Mutating a nanobody against TusB

The target is TusB, a sulfurtransferase complex subunit from Gammaproteobacteria.

Target sequence: MMILHLINQSPFQNDNLNTCLRFIESPDSLLLIENGVYGALQKNPCCDLLQSLSKTTQIYALQPDVLARGIHEKLLPYVKQISYTDFVALSVSHHAVQSWL

Starting nanobody, numbered sequentially along the chain: QVQLQESGGGSVQPGGSLTLSCAASGYDYRIYAIGWFRQAPGKENEGVAAIDTIEGETTYADSVKGRFTISRDNAKDTVYLRMNSLKPEDTAIYYCASLVKDRRRRRISQYWGQGTQVTVSS

Modelled complex:
């Protein structure tokens, strides 16, 4: 079962991303949206877990949210930025979407 | 909750045209994008076309480029798929799908319509 995990809150503000990273399993994917895109910064509270996970899990960030926050040049190199239409296609390719609130 | 409802399916001869509609309904929601997907008998779902709700950016599968057009009516939360030059290979159940933020529940959820049948045959 493939799950698309959504994180919409900053890892600088709560532990949602950290908790998600401990439960996420291959072949799941991670998508960072809204303030969750701060989890894609080169320096963030979860960077070691993200580095380890990136070897087996696809990690995405919603590009409009990245651009709105001015951080597009400061992202971890293995995070793939995606459009709104990619977002829909990604959700459809997974069996379920799990929002971490 | 948000609901997606497809309409406009039917039977046509090869070379014919149909327009599908996908209407979103509900209160206090935000749609990021709406995509059309189809499933032919014995095949997996395939993406057909999608449109973004912010800038109106569109994407199409190679198999439908130049024949299908996706558009959005911002005032009605409705997306249209205009299908021209239909071929027997376009026969499928067509679904619309989206990711939607329900502002009351503060949750982002995947929504699918019920599907609408398109049949292209002599």
């Amino acid at each position: 079962m493939m799950i698309l995990h959504l994180i919409n809150q900053s890892p600088f503000q709560n532990d949602n991303l950290n908790t998600c990273l401990r439960f996420i399993e291959s072949p799941d994917s991670l998508l960072l949206i809204e303030n969750g895109v701060y989890g894609a910064l080169q320096k963030n509270p979860c960077c070691d877990l993200l580095q380890s996970l990136s070897k087996t899990t696809q990690i995405y960030a919603l590009q409009p949210d990245v651009l709105a926050r001015g951080i597009h040049e400061k992202l971890l190199p293995y995070v793939k930025q995606i459009s709104y239409t990619d977002f829909v296609a990604l959700s459809v390719s997974h069996h379920a979407v799990q929002s971490w609130l | 909750q948000v609901q997606l409802q497809e309409s406009g399916g039917g039977s046509v001869q090869p070379g014919g045209s149909l327009t599908l509609s996908c209407a979103a309904s509900g209160y206090d929601y935000r749609i990021y994008a709406i995509g059309w997907f189809r499933q032919a008998p014995g095949k997996e779902n395939e993406g057909v076309a999608a449109i973004d709700t912010i800038e109106g950016e569109t994407t199409y599968a190679d198999s439908v480029k130049g024949r299908f057009t996706i558009s959005r009516d911002n005032a009605k939360d409705t997306v249209y798929l205009r299908m021209n030059s239909l071929k027997p290979e376009d026969t499928a159940i067509y679904y619309c799908a989206s990711l939607v933020k329900d502002r009351r529940r503060r949750r982002i959820s995947q929504y699918w319509g019920q599907g609408t049948q398109v049949t292209v045959s002599s």

All structures and binding effects here are predictions from computer models, and none has been measured.

1. The first mutant is A50Y, in CDR2, where the alanine rests against target Thr85. It is a poorer predicted binder, so the starting design remains the incumbent. No reliable pose emerges, but a tyrosine ring may simply be too big for a spot that a methyl group already fills.

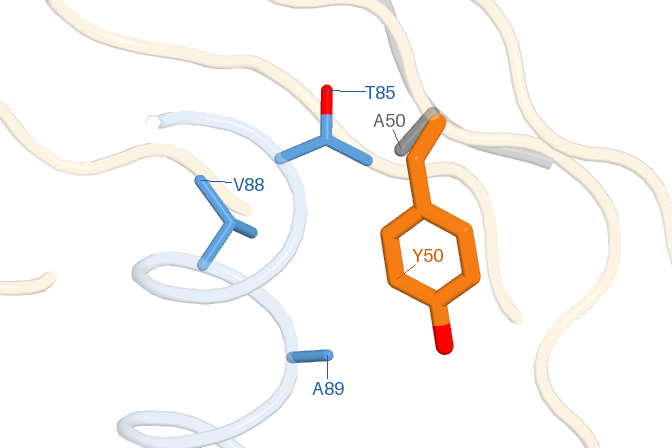
A50Y near target Thr85, Val88 and Ala89, with the old side chain in gray, the new one in orange and target residues in blue. Here and below, any dashes link polar atoms that lie close in one sampled model; a bond that most other predictions lack is treated as absent in the text.

2. L99T/Q110L changes CDR3 in two places. Leu99 lies against target Phe87 and Ser91, while Gln110 only grazes target Ser91 and Val97. The pair comes out far ahead in the prediction and becomes the incumbent. Thr99 now meets target Phe87 and Val88, and Leu110 settles onto target Ser91 and Val92. Leucine plausibly suits this largely nonpolar helix face better than a polar amide does, though the credit cannot be divided between the mutations.

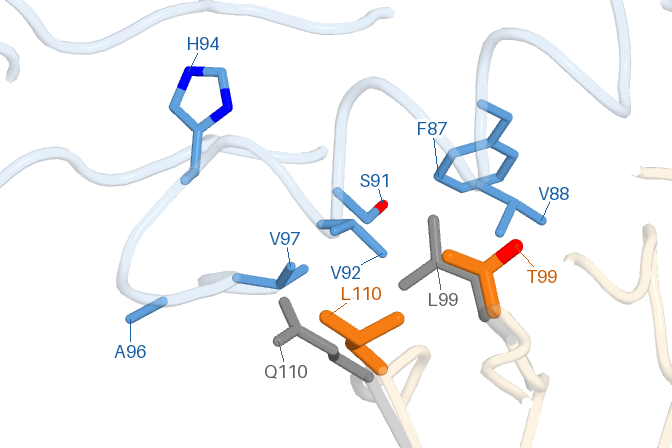
L99T/Q110L among target residues including Phe87, Val88, Ser91 and Val92.

3. R106P replaces a CDR3 arginine that has only marginal contact with target Leu101. This is computed to be strongly unfavorable and is dropped. Pro106 skims target Asn8 and Glu34, and binder Ile108 gains contact with target Phe87, which hardly explains the loss. Proline restricts the backbone and removes its NH, so it may hinder the shape this loop needs.

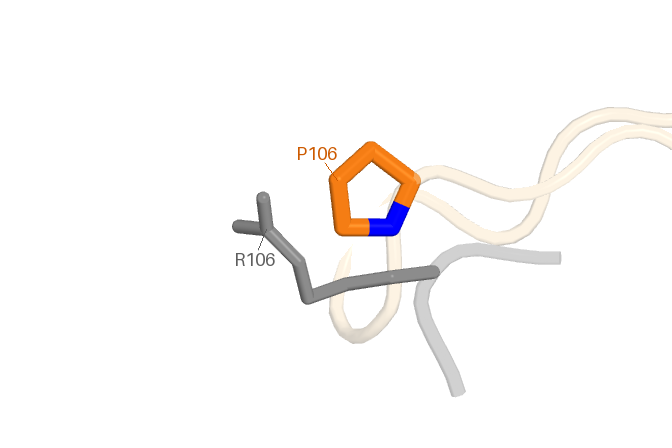
R106P, with the old binder laid onto the new pose and no target residue close enough to draw.

4. Next door in CDR3, R107H alters a residue that brushes target Ser99. The prediction is essentially unchanged, and the incumbent stays. Histidine makes the same faint contact, suggesting that arginine's length and charge matter little here.

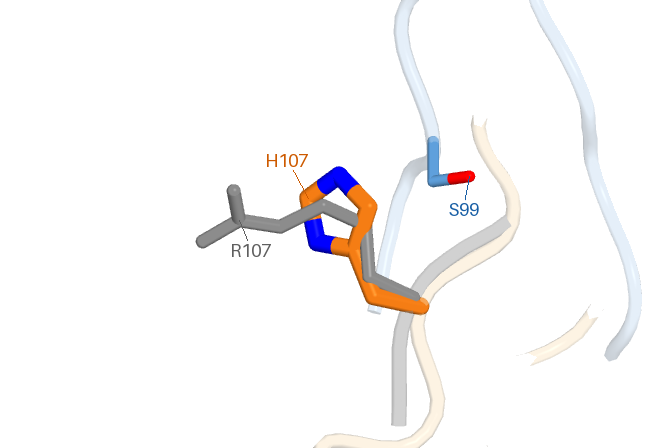
R107H beside target Ser99.

5. S109F puts an aromatic ring on a CDR3 position with no consistent target contact. The mutant comes out behind in the prediction and is set aside. Phe109 finds no steady partner either, although binder Arg107 gains contact with target Leu101, and binder Ile108 with target Phe87. The contacts don't account for the result.

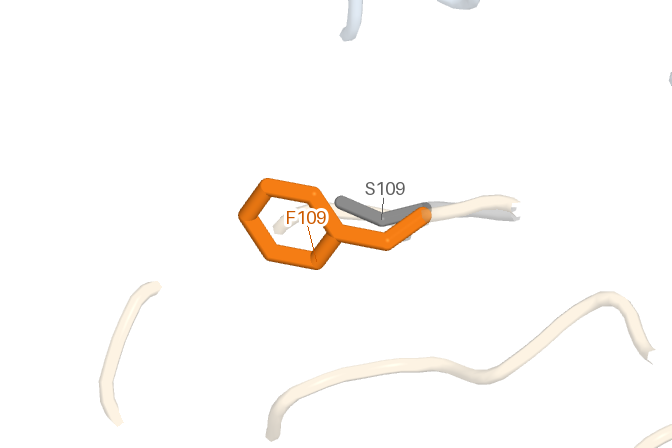
S109F, with no target residue near enough to be shown.

6. I54G removes a CDR2 side chain that leans on target Tyr84. Predicted binding is about level, so Ile54 is kept. Gly54 has no lasting contact, but binder Arg30 gains a hydrogen bond to target Tyr84, binder Tyr32 reaches target Leu62, and binder Lys101 lies against target Glu34. These gains may offset the loss, or the isoleucine may contribute little to begin with.

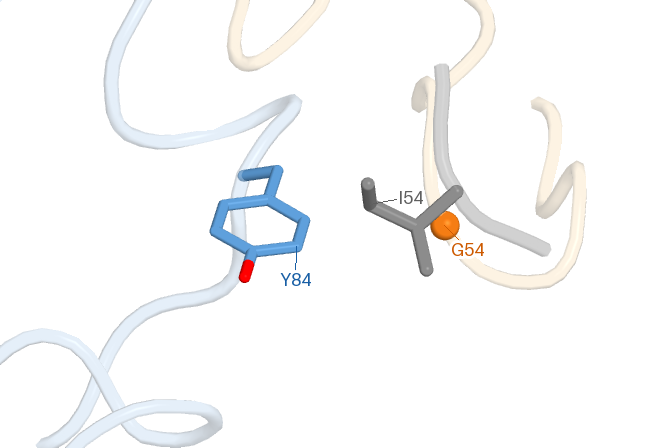
I54G next to target Tyr84.

7. L110I swaps the CDR3 leucine covering target Ser91 and Val92 for its isomer. The swap is predicted to destabilize the complex, and leucine stays. Ile110 keeps the Ser91 contact but not the one with Val92. Binder Ile108 also loses its backbone hydrogen bond to target Ser99, while binder Phe37 picks up target Ala89. Isoleucine branches closer to the backbone, which probably alters both its reach and the lie of the loop.

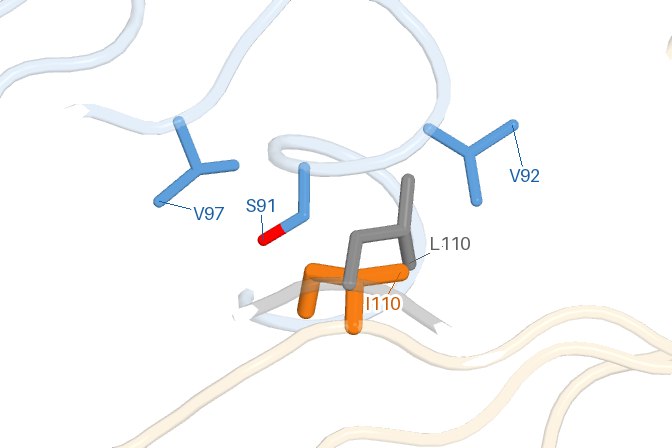
L110I with target Ser91, Val92 and Val97.

8. R106G returns to the CDR3 arginine at the fringe of target Leu101. The mutant is a better predicted binder and takes over as the incumbent. Gly106 makes only glancing contact with target Asn8 and Leu101, so new packing is an unlikely cause. Given the proline result, backbone freedom is a reasonable guess, as glycine allows turns that other residues adopt poorly.

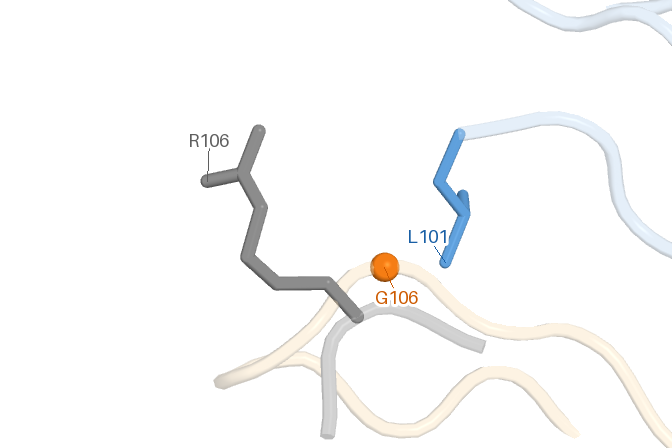
R106G near target Leu101.

9. D52L/A97F combines a CDR2 and a CDR3 mutation. Asp52 sits against target Tyr84, and Ala97 is just within reach of target Val88 and Val92. The pair is predicted to destabilize the complex severely and is discarded. Leu52 still meets Tyr84 and Phe97 presses on target Val88, Ser91 and Val92, but the pose shifts. Binder Phe37, Asn45 and Ala50 gain contacts, while binder Tyr32 loses target Tyr84 and Phe87, and binder Ala33 loses target Thr85. The new ring may wedge the surfaces out of register, though D52L could also contribute.

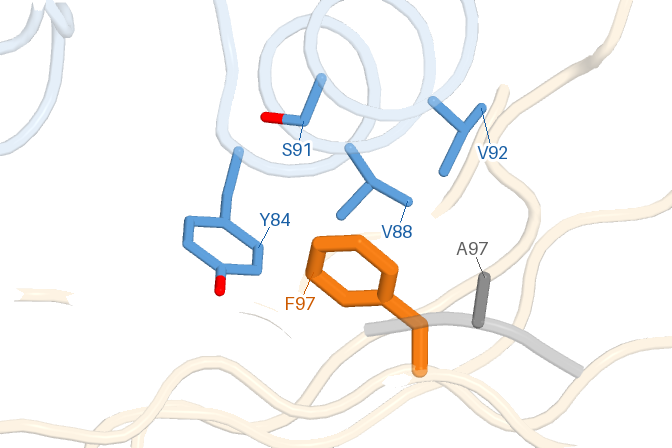
A97F with target Tyr84, Val88, Ser91 and Val92.

10. I108L changes a CDR3 residue that nestles against target Leu6 and Ile33 and hydrogen-bonds through its backbone to target Ser99. It is a much poorer predicted binder, and the incumbent holds. With no dependable pose, there are no new contacts to interpret. Since the two residues are equal in size and similarly hydrophobic, the site seems sensitive to shape.

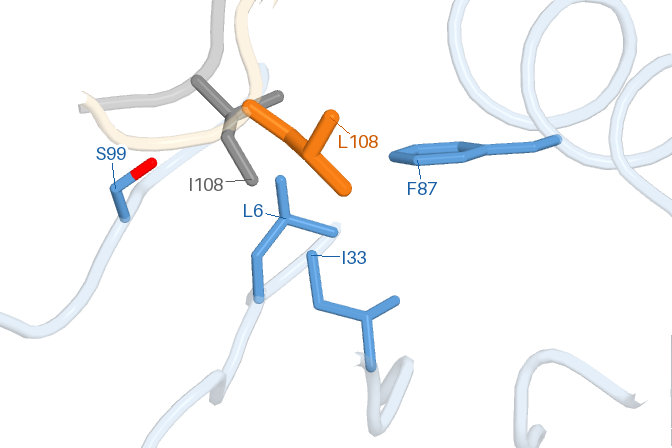
I108L laid onto the earlier design's pose, with target Leu6, Ile33, Phe87 and Ser99.

11. A97L enlarges only the CDR3 alanine that faintly contacts target Val88 and Val92. This is computed to be highly unfavorable, so alanine is retained. Leu97 does lie against Val88, but binder Leu110 and Trp112 both lose Val92, with Leu110 meeting target Val97 instead. Binder Tyr32 also loses target Phe87. As with phenylalanine, extra bulk here appears to gain a local contact by dislodging more useful ones.

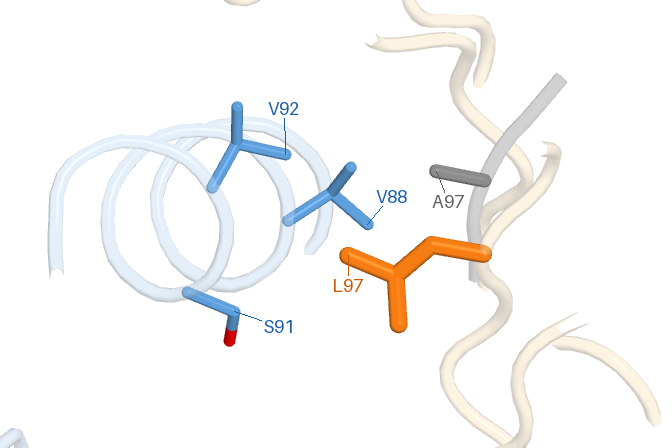
A97L facing target Val88, Ser91 and Val92.

12. I51L/D52I alters adjacent CDR2 residues: Ile51 scarcely reaches target Thr85, and Asp52 abuts target Tyr84. The mutant falls far behind in the prediction and is not kept. Its pose is too uncertain to read. Both mutants that make position 52 hydrophobic fare badly, so the aspartate may help shape CDR2, but neither tests that change alone.

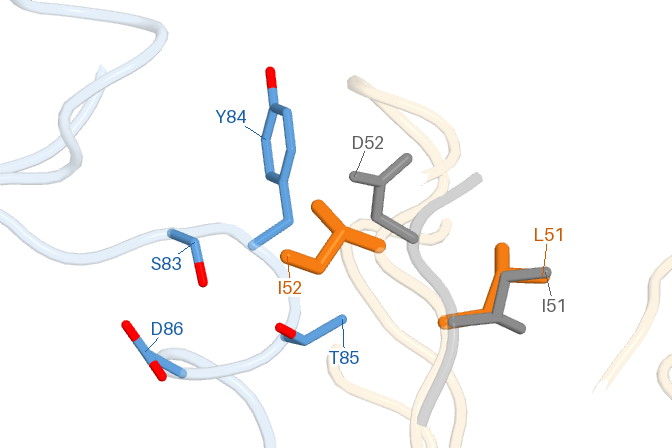
I51L/D52I laid onto the earlier design's pose, near target Ser83, Tyr84, Thr85 and Asp86.

13. I108Y revisits the CDR3 isoleucine that contacts target Leu6 and Ile33 and bonds through its backbone to target Ser99. It is predicted to stabilize the complex and becomes the incumbent. Tyr108 preserves those interactions, adds contact with target Phe87 and forms a hydrogen bond to target Glu34. Binder Tyr32 gives up its own interactions with these last two residues. Meanwhile, binder Thr99 gains a hydrogen bond to target Ser91, and binder Phe37 meets target Val88. Tyrosine likely fits because it offers a flat ring to the hydrophobic patch and a hydroxyl to the carboxylate at its edge.

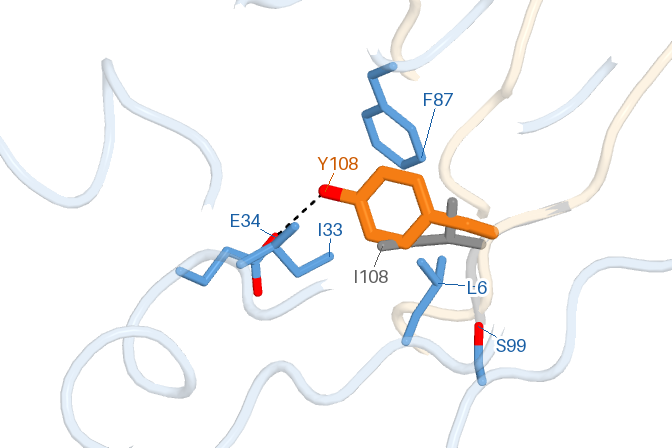
I108Y with target Leu6, Ile33, Glu34, Phe87 and Ser99.

14. S98Y replaces a small CDR3 residue in slight contact with target Val88. The result is a far poorer predicted binder, and serine stays. Tyr98 is no more engaged with Val88 than serine is. Binder Ala33 and Thr99 gain contact with that valine, and binder Tyr108 with target Glu34, but Thr99 loses its hydrogen bond to target Ser91. The ring may be distorting the base of CDR3.

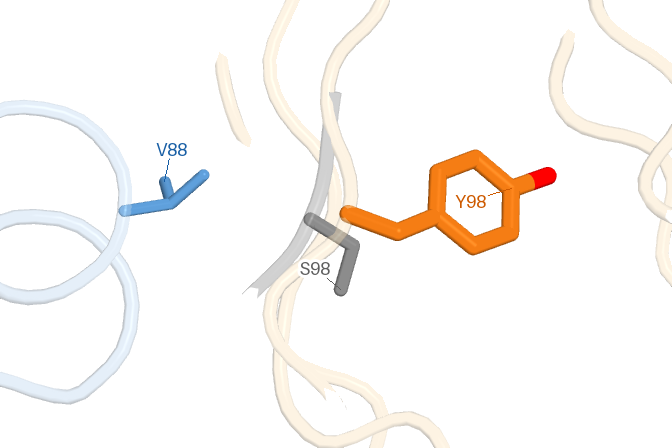
S98Y near target Val88.

15. Y32F/Y108M changes two tyrosines. Tyr32, in CDR1, rests on target Tyr84. Tyr108, in CDR3, contacts target Leu6, Ile33 and Phe87 and hydrogen-bonds to target Glu34 and Ser99. The combination is computed to be unfavorable, leaving the incumbent in place. Phe32 keeps Tyr84, and Met108 keeps Leu6, Phe87 and the backbone bond to Ser99, but loses Ile33 and the bond to Glu34. That points toward position 108, although neither mutation is tested separately.

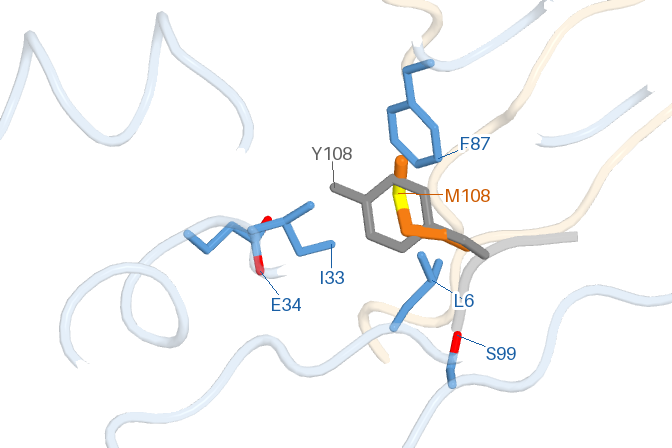
Y108M with target Leu6, Ile33, Glu34, Phe87 and Ser99.

16. Y32A/L110N mutates the CDR1 tyrosine lying on target Tyr84 and the CDR3 leucine lying on target Ser91 and Val92. It comes out a long way behind in the prediction and is dropped. Ala32 hardly reaches Tyr84. Asn110 stays against Ser91 and hydrogen-bonds to its backbone, but no longer covers Val92. The new bond apparently cannot repay the lost nonpolar contact, and either mutation could dominate.

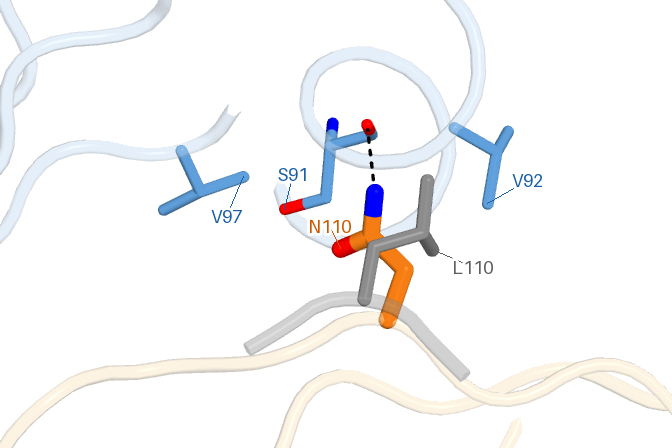
L110N with target Ser91, Val92 and Val97.

17. I54Y/G106Y replaces CDR2 Ile54, which contacts target Tyr84, and CDR3 Gly106, which grazes target Asn8 and Leu101. The pair is predicted to destabilize the complex and is not carried forward. Tyr54 still meets Tyr84, while Tyr106 only skims target Asn8, Ser99 and Leu101. Neither ring adds a substantial new partner. Losing glycine's flexibility would fit the earlier results at 106, but I54Y may share the blame.

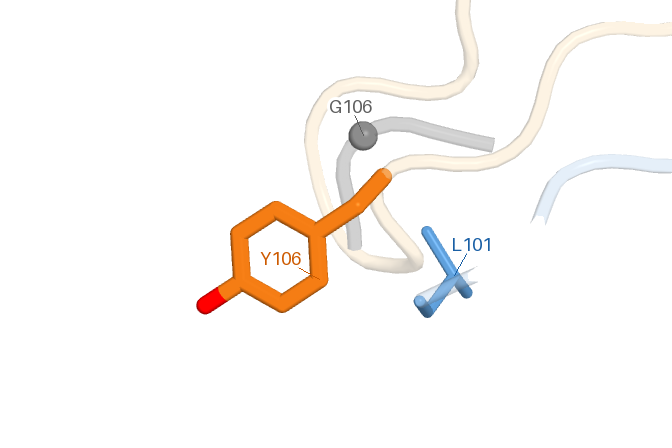
G106Y near target Leu101.

18. T59A trims a CDR2 threonine on the outskirts of target Thr85. It is computed to be roughly neutral, and the incumbent is unchanged. Alanine makes the same light contact, so the threonine hydroxyl seems dispensable.

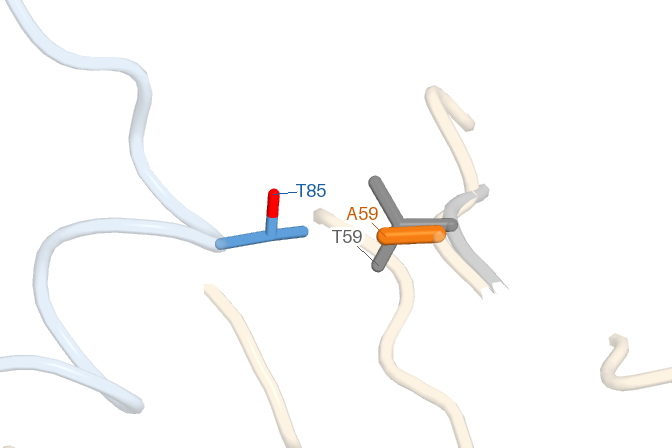
T59A beside target Thr85.

The best design overall is mutant 13, which carries L99T/R106G/I108Y/Q110L. It is a far better predicted binder than the starting nanobody, and its interface is modelled with confidence.

Final sequence: QVQLQESGGGSVQPGGSLTLSCAASGYDYRIYAIGWFRQAPGKENEGVAAIDTIEGETTYADSVKGRFTISRDNAKDTVYLRMNSLKPEDTAIYYCASTVKDRRRGRYSLYWGQGTQVTVSS

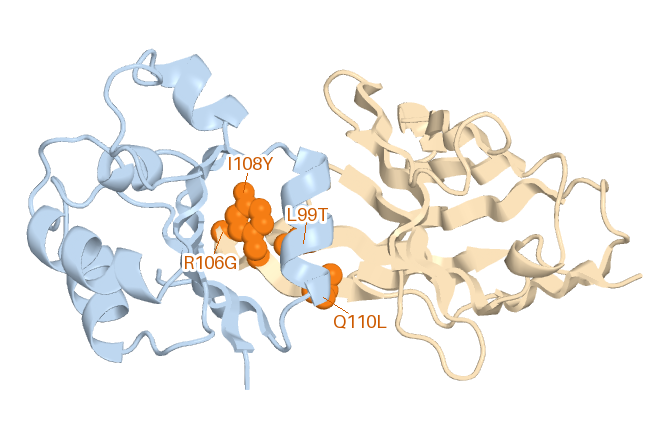
The whole final complex, with the target in pale blue, the binder in pale orange and the side chains that differ from the start as orange spheres.

On this target, the predictions favor a binder that covers the helix face from Tyr84 to Val92 and reaches the neighboring patch of Leu6 and Ile33. At binder position 108, tyrosine is the best residue tried, combining hydrophobic packing with a hydrogen bond to target Glu34 and a backbone bond to target Ser99. Binder Lys101 supplies a salt bridge to the same glutamate. Position 110 favors leucine over target Ser91 and Val92, with framework Phe37 and Trp112 also covering Val92. Thr99, introduced together with Leu110, contacts target Phe87 and hydrogen-bonds to target Ser91.

At the other end of the helix, binder Tyr32, Ala33, Ala50, Asp52 and Ile54 surround target Tyr84 and Thr85. Keeping the ring at 32 and the aspartate at 52 is prudent, although both are changed only in paired mutations. Binder positions 54, 59 and 107 tolerate the smaller residues tried singly.

The predictions also favor small side chains at binder positions 50, 97 and 98, and glycine at 106. Avoid bulk at those small positions, proline at 106 and phenylalanine at 109. Nor should leucine and isoleucine be treated as interchangeable, since swapping them at either 108 or 110 weakens predicted binding.